Side-chain edits to a minibinder against FliW

A glutamate stands out on one strand of the flagellar assembly factor FliW, a negative charge among valine, leucine and phenylalanine side chains. This mostly nonpolar surface and its bordering loops form the target site for a 91-residue minibinder. All structures and binding changes described here are computational predictions, not experimental observations.

Target sequence: MVTIDAPTSTTLPVAHFAEGLVGFPDAHDYALFGGEGGVFEMLPTDDAGPGFVVAAAAVFFPGYHPVLDDATAQRLGLDDAGDALVLTIVTVGADVSVAHANLLAPVVVNTRTGRAEQVVLSGQDFPLRTPLGAN

Starting binder sequence: SERVIVPLTQDEFKVAVRQMREEGDLDFAEMVERQKAAQGEPEIIKVDLTKKEGKRLRRYLREGQRKAHRQLIKKMQAIPRGDITEEELNQ

The two are predicted to dock like this:
């Protein structure tokens, strides 16, 4: 579990998305804030797009084992799985008490360099909307 | 002055107006609500504003969304670890 200290700390690298996020191609750099309990707010460093709530997959989905193809791993500079932080974008539906995570298209961050990509895991049969903590 | 149309979903409108009221900007909140009321219940609410008012509305939306994000994070931090089963992952 990655823990981010104090509100002024910038201990994680800025995540750089060469192509942006799906639907948000103009925002390339996001700062990650929080991290307590595996939950971050991911905010663009400029006003080029919205912020997102993201959940660390290792914390919330321990059975989730996405496979990155060699080309993606190479683009991200991932020689070792230990460098990869796998985040899932969290949304709320009309019922704000039910949050969903996107396991089909996780965000993968190289924690050493800040290289990041939203990866659509075609053919691995992961859900687009996975419930979190339903009451 | 120059006019802009700010398109909002129903949820975005609610978030922005809630933020306006919480900050005490009641005249602005009432003005945008009158425009919504004139449109029925569309999927996209179109708010006709000056350029300055448009920036003001977008600021309220942004601040309101960040507040909602902090509340969501707090709820997620209360979720017991390891409760998501493989069956739930495959649905």
């Amino acid at each position: 579990m990655v823990t981010i200290d104090a509100p002024t700390s910038t201990t994680l690298p800025v995540a750089h998305f060469a192509e942006g996020l799906v639907g948000f191609p103009d925002a390339h750099d996001y700062a990650l804030f929080g991290g307590e309990g595996g939950v971050f707010e991911m905010l663009p460093t400029d006003d080029a797009g919205p912020g997102f709530v993201v959940a660390a997959a290792a914390v919330f989905f321990p059975g989730y084992h996405p496979v990155l193809d060699d080309a993606t791993a190479q683009r991200l500079g991932l020689d070792d799985a230990g460098d990869a932080l796998v985040l899932t974008i969290v949304t709320v539906g009309a019922d704000v008490s039910v949050a969903h995570a996107n396991l089909l298209a996780p965000v993968v961050v190289n924690t050493r360099t800040g290289r990041a990509e939203q990866v659509v895991l075609s053919g691995q049969d992961f859900p687009l909307r996975t419930p979190l903590g339903a009451n | 002055s120059e006019r802009v149309i700010v398109p909002l979903t129903q949820d975005e409108f609610k978030v922005a107006v809630r933020q306006m009221r919480e900050e005490g900007d009641l005249d602005f909140a009432e003005m945008v609500e009158r425009q919504k009321a004139a449109q029925g219940e569309p999927e996209i609410i179109k708010v006709d504003l000056t350029k300055k008012e448009g920036k003001r509305l977008r600021r309220y939306l942004r601040e309101g969304q960040r507040k909602a994000h902090r509340q969501l994070i707090k709820k997620m931090q209360a979720i017991p670890r390891g409760d998501i089963t493989e069956e739930e992952l495959n649905q």

The starting binder meets the target mainly through helix 3. Each round edits the running best, initially the starting design, and is judged against it.

Round 1 makes Ile73→Val/Gln77→Asn in helix 3. Binder Ile73 rests on target Val39, Glu41 and Val53, while binder Gln77 touches Val39 and hydrogen-bonds to the target backbone at Glu36. Against the running best, the pair likely loses on predicted binding. The variant cannot be placed reliably on the target. Both side chains are shorter and may no longer reach their partners, but this round does not separate their effects.

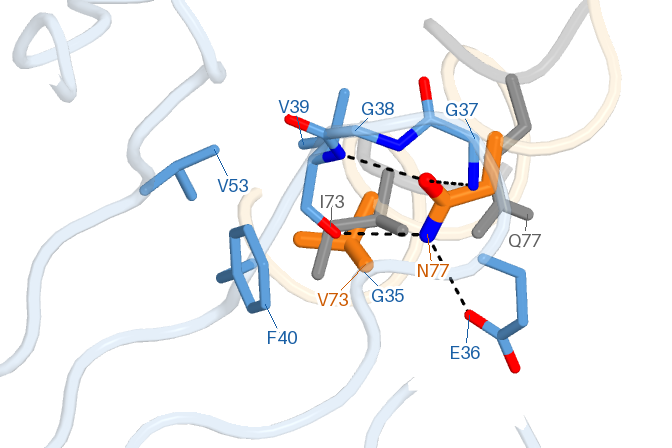
Ile73→Val/Gln77→Asn near target Glu36, Val39 and Val53, with old side chains in gray, new ones in orange and target residues in blue. In every panel, a dashed line is a polar contact in that particular model; the text follows the consensus of the predictions, so the two can differ.

Round 2 makes Leu72→Tyr/Ile73→Trp. Binder Leu72 lies against target Val53 and Val92, sharing Val53 with its neighbor Ile73. Where these edits are made, modelled affinity falls steeply. No dependable bound structure emerges. Two large rings plausibly crowd a surface that accommodates aliphatic side chains, although neither can be blamed individually.

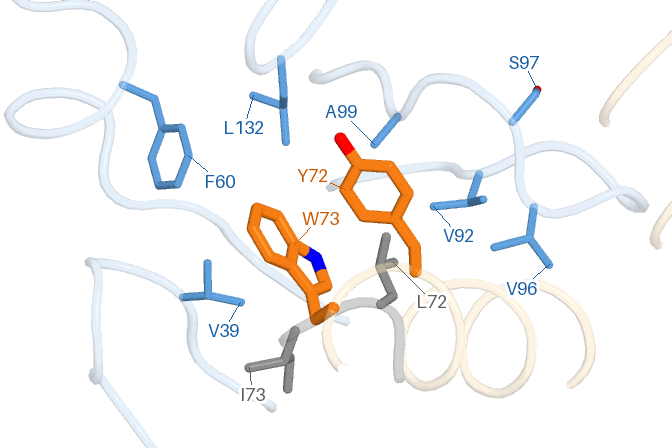
Leu72→Tyr/Ile73→Trp with target Val39, Phe60, Val92 and Leu132.

Round 3 makes Arg81→Trp at the end of helix 3, where the arginine contacts target Gly37 and Val59 and hydrogen-bonds to the Gly37 backbone. The predicted result is a setback. The binder's position becomes uncertain, perhaps because a rigid indole cannot reach the backbone as the flexible arginine does.

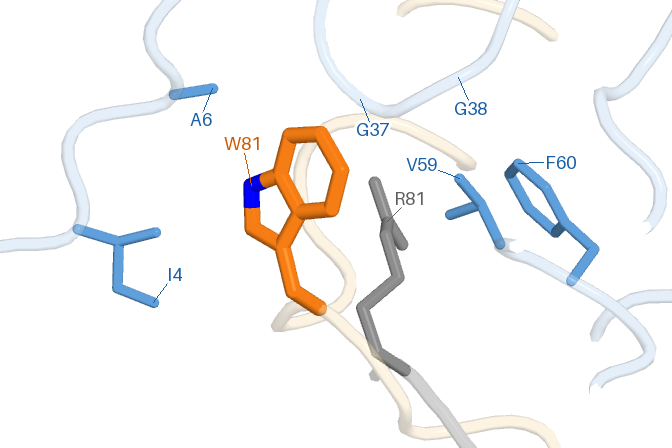
Arg81→Trp beside target Gly37, Val59 and Phe60.

Round 4 makes Arg66→Phe, earlier in the same helix. The arginine forms a salt bridge with target Glu41 and leans on target Leu43. Given this edit, the variant is expected to fall far short of the running best in binding. Its contacts are unresolved, but phenylalanine cannot pair with a carboxylate, so Glu41 is probably left without a positive partner from the binder.

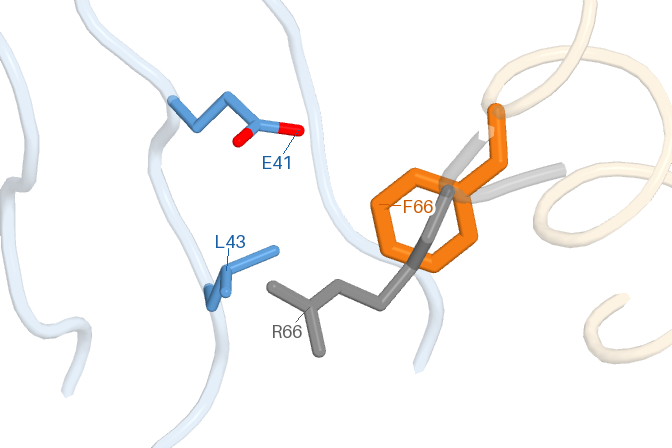
Arg66→Phe beside target Glu41 and Leu43.

Round 5 makes Gln77→Tyr, replacing the binder amide that bonds to the backbone of target Glu36 and touches target Val39. Following this edit, the binder is predicted to bind more weakly. The model settles on no clear arrangement. The backbone hydrogen bond may depend on the reach and geometry of glutamine, which tyrosine does not reproduce.

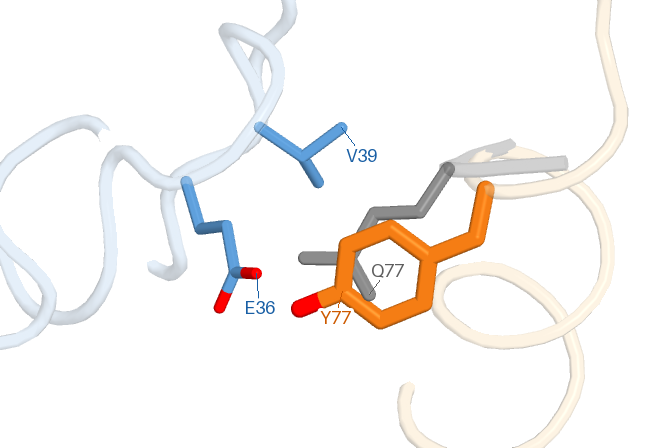
Gln77→Tyr beside target Glu36 and Val39.

Round 6 makes Met76→Phe. This helix 3 methionine sits among target Val39, Phe60, Val90 and Leu132. With the edit in place, the binder plausibly binds much worse, according to the model. No trustworthy complex results. Since both residues are hydrophobic, shape is the likelier cause: methionine can bend into a recess that a flat ring may not fit.

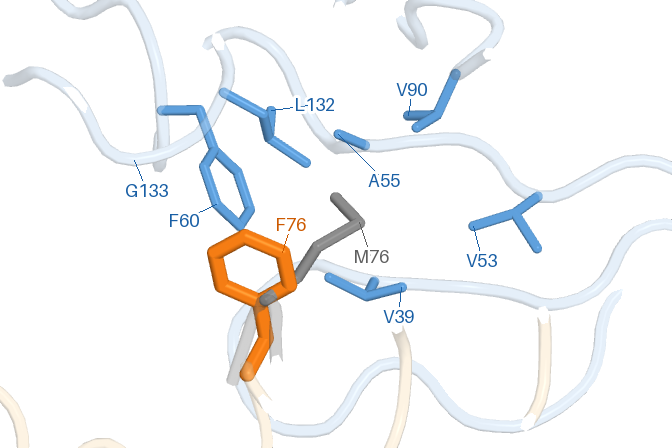
Met76→Phe among target Val39, Phe60, Val90 and Leu132.

Round 7 makes His69→Tyr in helix 3, where the histidine hydrogen-bonds to target Glu41 and lies against target Phe52 and Val53. Against the running best, the edit likely loses heavily on computed binding. The new contacts cannot be assigned with confidence. The longer, rigid side chain may be unable to meet Glu41 while also fitting against the strand beside it.

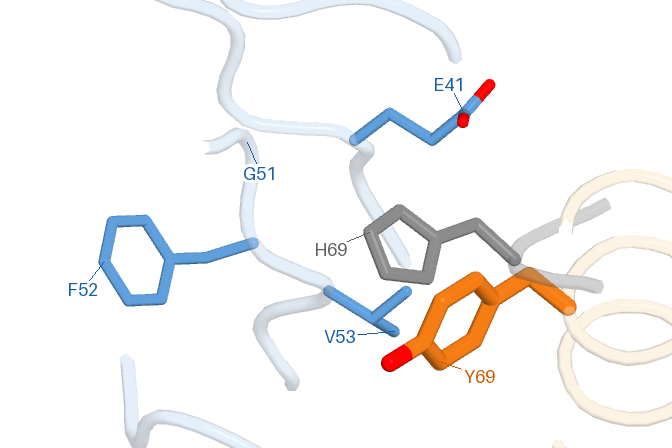
His69→Tyr with target Glu41, Phe52 and Val53.

Round 8 makes Ile73→Tyr, at the binder position covering target Val39, Glu41 and Val53. Where this edit is made, predicted affinity slips. The bound geometry is uncertain, though a reasonable inference is that the gap between helix and strands is too tight for tyrosine.

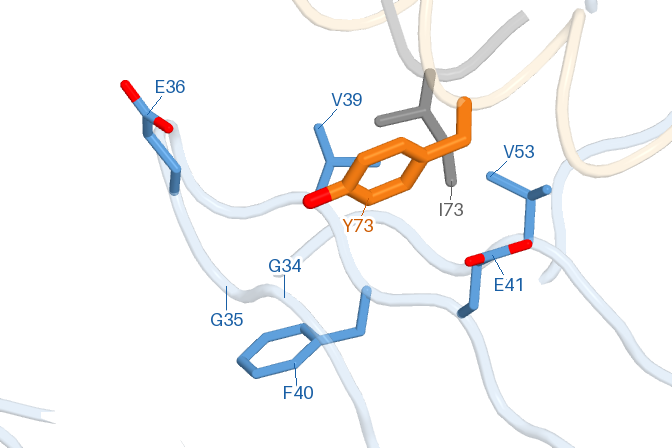
Ile73→Tyr with target Val39, Glu41 and Val53.

Round 9 makes Gln91→Tyr at the binder's C-terminus, which only grazes target Pro127. In sum, the predicted change is about neutral, and the edit is not kept. Tyrosine brushes Pro127 just as lightly, while elsewhere binder Arg81 gains contact with target Phe60. The terminus seems too peripheral for this exchange to matter.

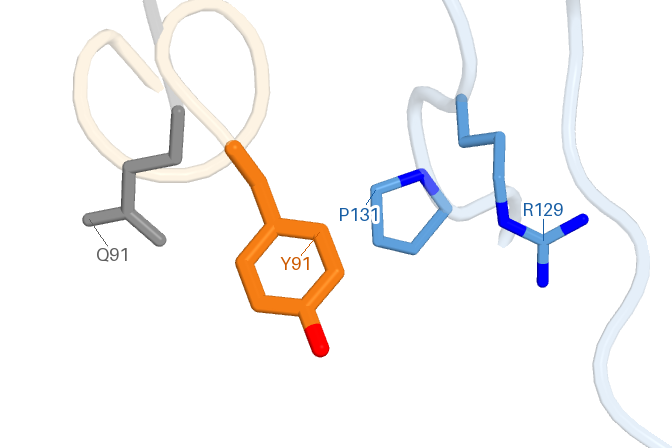
Gln91→Tyr near target Arg129 and Pro131.

Round 10 makes Met76→Arg/Arg81→Met. Binder Met76 occupies the hydrophobic recess beside target Phe60, and binder Arg81 bonds to the backbone of target Gly37. Given both edits, the variant is expected to bind far less well than the running best. It has no well-defined placement. Burying a charge in the recess and removing a hydrogen-bond donor could each be costly, and their shares are unknown.

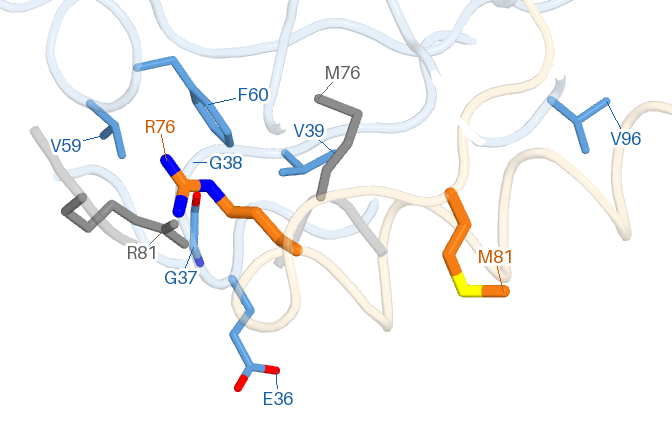
Met76→Arg/Arg81→Met laid onto the earlier design's pose, near target Gly37, Val39, Val59 and Phe60.

Round 11 makes Ile73→Val alone, removing one carbon from the side chain that meets target Val39, Glu41 and Val53. Following the edit, modelled binding is weaker. The complex is again poorly determined, but valine probably underfills the space. This edit could thus account for the loss in round 1, leaving the effect of Gln77→Asn open.

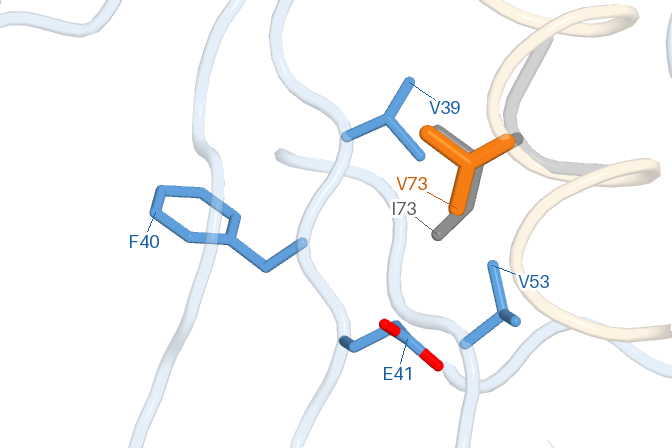
Ile73→Val with target Val39, Glu41 and Val53.

Round 12 makes Ile73→His over the same target residues. With histidine in place, the prediction is that the binder plausibly binds worse. No reliable contacts are available, but a polar ring is probably a poor partner for the target's valines. Smaller, larger and more polar replacements all trail isoleucine, which suggests a close fit.

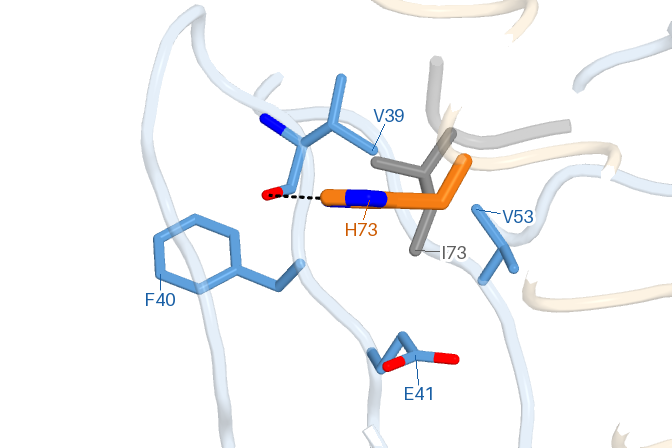
Ile73→His with target Val39, Phe40, Glu41 and Val53.

Round 13 makes His69→Arg, replacing the binder's hydrogen-bond partner for target Glu41, which also touches target Phe52 and Val53. Against the running best, still the starting design, the edit likely wins on predicted binding and is carried forward. Arg69 forms a salt bridge with Glu41 and lies along target Gly51, Phe52 and Val53. The binder shifts, and its Arg66 gives up its own bridge to Glu41. Unlike tyrosine, arginine offers both a complementary charge and a flexible stem, which may let it take over the pairing while staying packed.

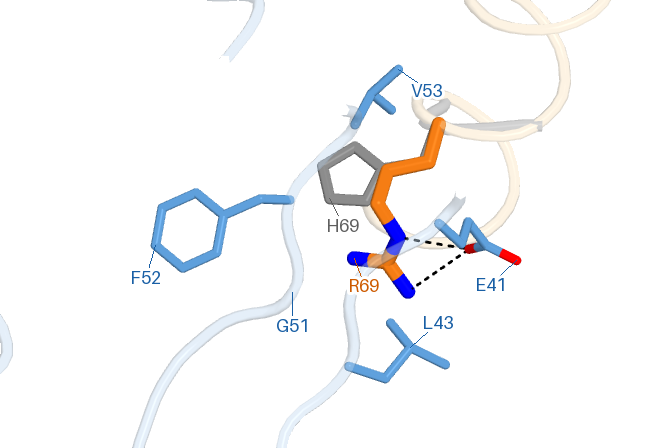
His69→Arg with target Glu41, Gly51, Phe52 and Val53.

Round 14 makes Ile79→Tyr late in helix 3. In the new running best, the isoleucine only skims target Phe60, Leu132 and Gly133. Where the edit is made, computed affinity is roughly preserved, and the running best stands. Tyr79 settles against Gly133 and the binder shifts, bringing its Met76 to target Val53, its Pro80 to target Phe60 and its Arg81 into a salt bridge with target Glu36. These added contacts do not explain the tie.

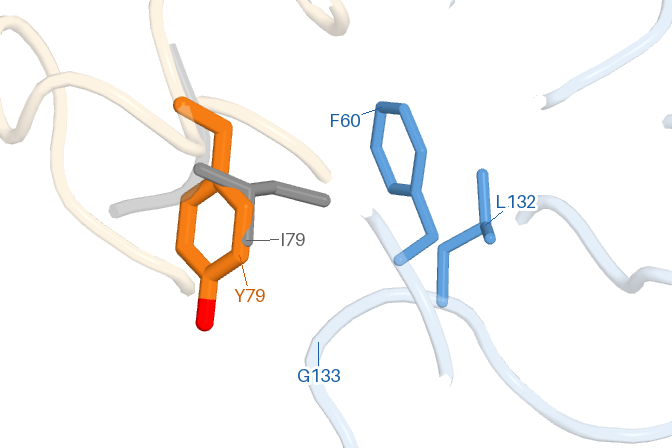
Ile79→Tyr near target Phe60, Leu132 and Gly133.

Round 15 makes Ala68→Leu, at a helix 3 position with no persistent target contact. The predicted result is a large improvement, and the variant becomes the running best. Leu68 reaches Ala94 and Asp95 in a target loop. The binder also shifts so that Asp11 and Val15 of its helix 1 meet target Gly93 and Ala94, respectively. The longer nonpolar side chain probably fills a gap and helps a second helix engage the loop.

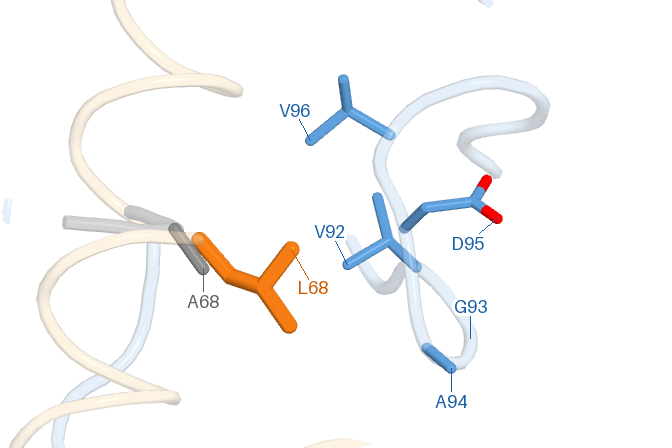
Ala68→Leu beside the target loop from Val92 to Val96.

Round 16 makes Leu68→Phe, exchanging the side chain that now touches target Ala94 and Asp95. Given this edit, the variant is expected to trail the running best in binding by a wide margin, so leucine stays. The ring contacts target Val92 and Val96 instead. Binder Ile79 gains target Leu132, but binder Asp11, Lys14 and Val15 lose their contacts with target Gly93 and Ala94. The bulkier ring plausibly holds helix 1 away from the loop.

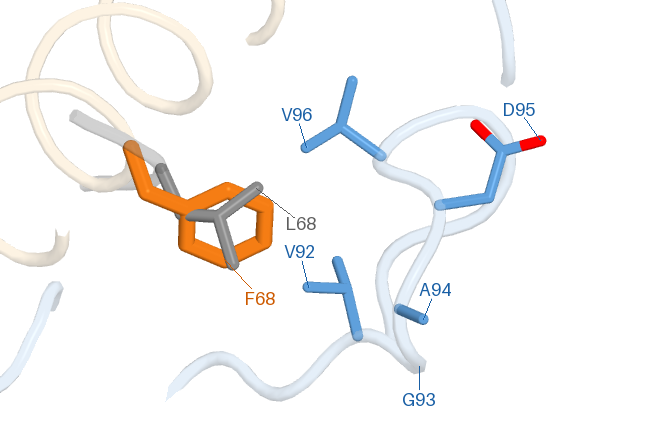
Leu68→Phe with target Val92, Ala94, Asp95 and Val96.

Round 17 makes Ile79→Tyr/Pro80→Thr. Binder Ile79 makes only glancing contact with target Phe60 and Gly133, and binder Pro80 has no consistent partner. Following these edits, the binder is predicted to bind more strongly, and both are kept. Tyr79 rests on Phe60 and Gly133, and Thr80 on target Gly37 and Phe60. Binder Met76, Glu86 and Leu89 gain target Val53, Gly133 and Leu132, respectively, while binder Lys75 loses a hydrogen bond to the backbone of target Ser97. Replacing proline may relax the helix end around Phe60. Tyrosine alone ties in round 14, but that design lacks Leu68 and threonine is not tested alone, so the credit belongs to the pair.

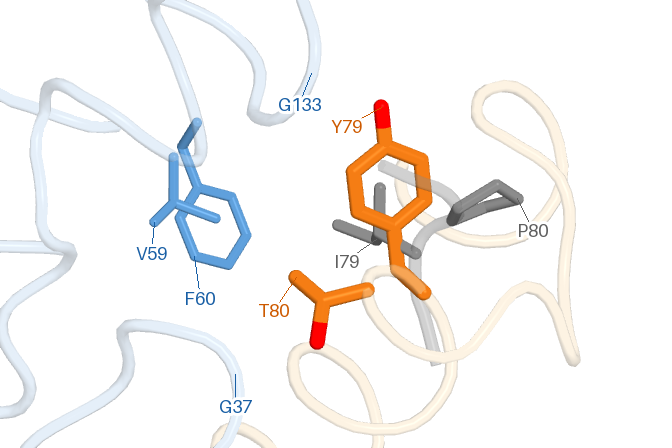
Ile79→Tyr/Pro80→Thr with target Gly37, Phe60 and Gly133.

Round 18 makes Arg62→Lys in helix 3, where the arginine has no stable contact with the target. With lysine in place, modelled binding is plausibly about the same, and the edit is not adopted. Lys62 forms a salt bridge with target Asp47. A charge pair at the rim of an interface may be worth little because water competes for both partners.

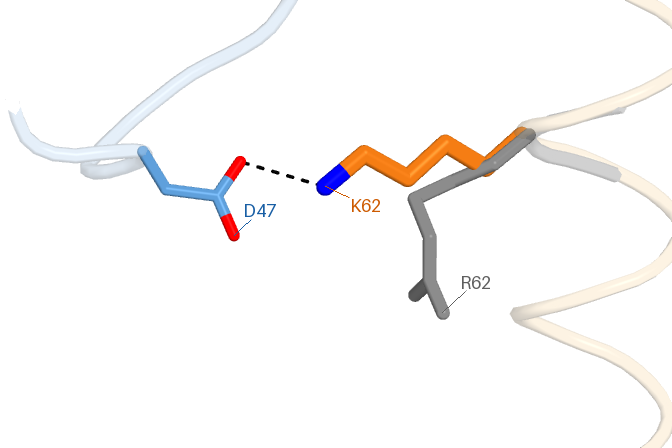
Arg62→Lys near target Asp47.

The best design overall is the round 17 variant, which carries Ala68→Leu/His69→Arg/Ile79→Tyr/Pro80→Thr. It is predicted to bind far better than the start, and its interface is modelled with confidence.

Final binder sequence: SERVIVPLTQDEFKVAVRQMREEGDLDFAEMVERQKAAQGEPEIIKVDLTKKEGKRLRRYLREGQRKLRRQLIKKMQAYTRGDITEEELNQ

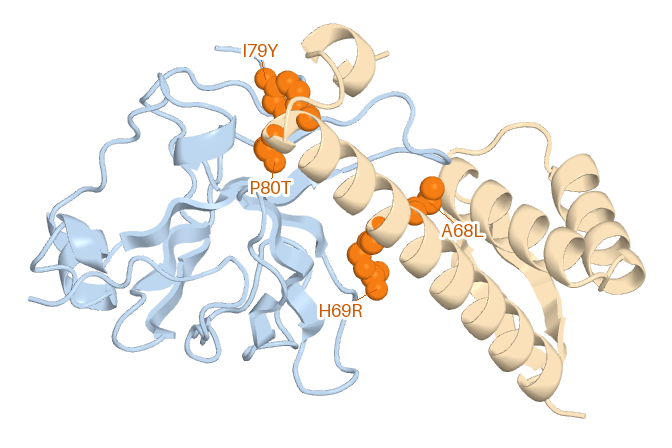
The whole final complex, with the target in pale blue, the binder in pale orange and the side chains that differ from the start as orange spheres.

The predictions favor a binder whose helix 3 lays closely fitted, nonaromatic hydrophobic side chains across the FliW strands. Binder Leu72 covers target Val53, Val90 and Val92, binder Ile73 sits on target Val39 and Val53, and the flexible Met76 fills the recess by target Phe60 and Leu132. They also favor a positive partner for target Glu41, best supplied here by arginine at binder position 69, and glutamine at position 77 to bond to the backbone of target Glu36.

Around this core, the preferred residue at binder position 68 is leucine, which meets the target loop at Ala94 and leaves room for Asp11, Lys14, Val15 and Arg18 of helix 1. Binder Tyr79 and Thr80 are favored together against target Phe60, with helix 4 adding contacts at target Leu132 and Gly133. The predictions argue against the aromatic replacements tried at binder positions 66, 68, 69, 73, 76, 77 and 81, and against shortening Ile73. Tyrosine at 72 and arginine at 76 are suspect, though each is tested only in a pair. The peripheral edits at 62 and 91 make little computed difference, even when one adds a salt bridge.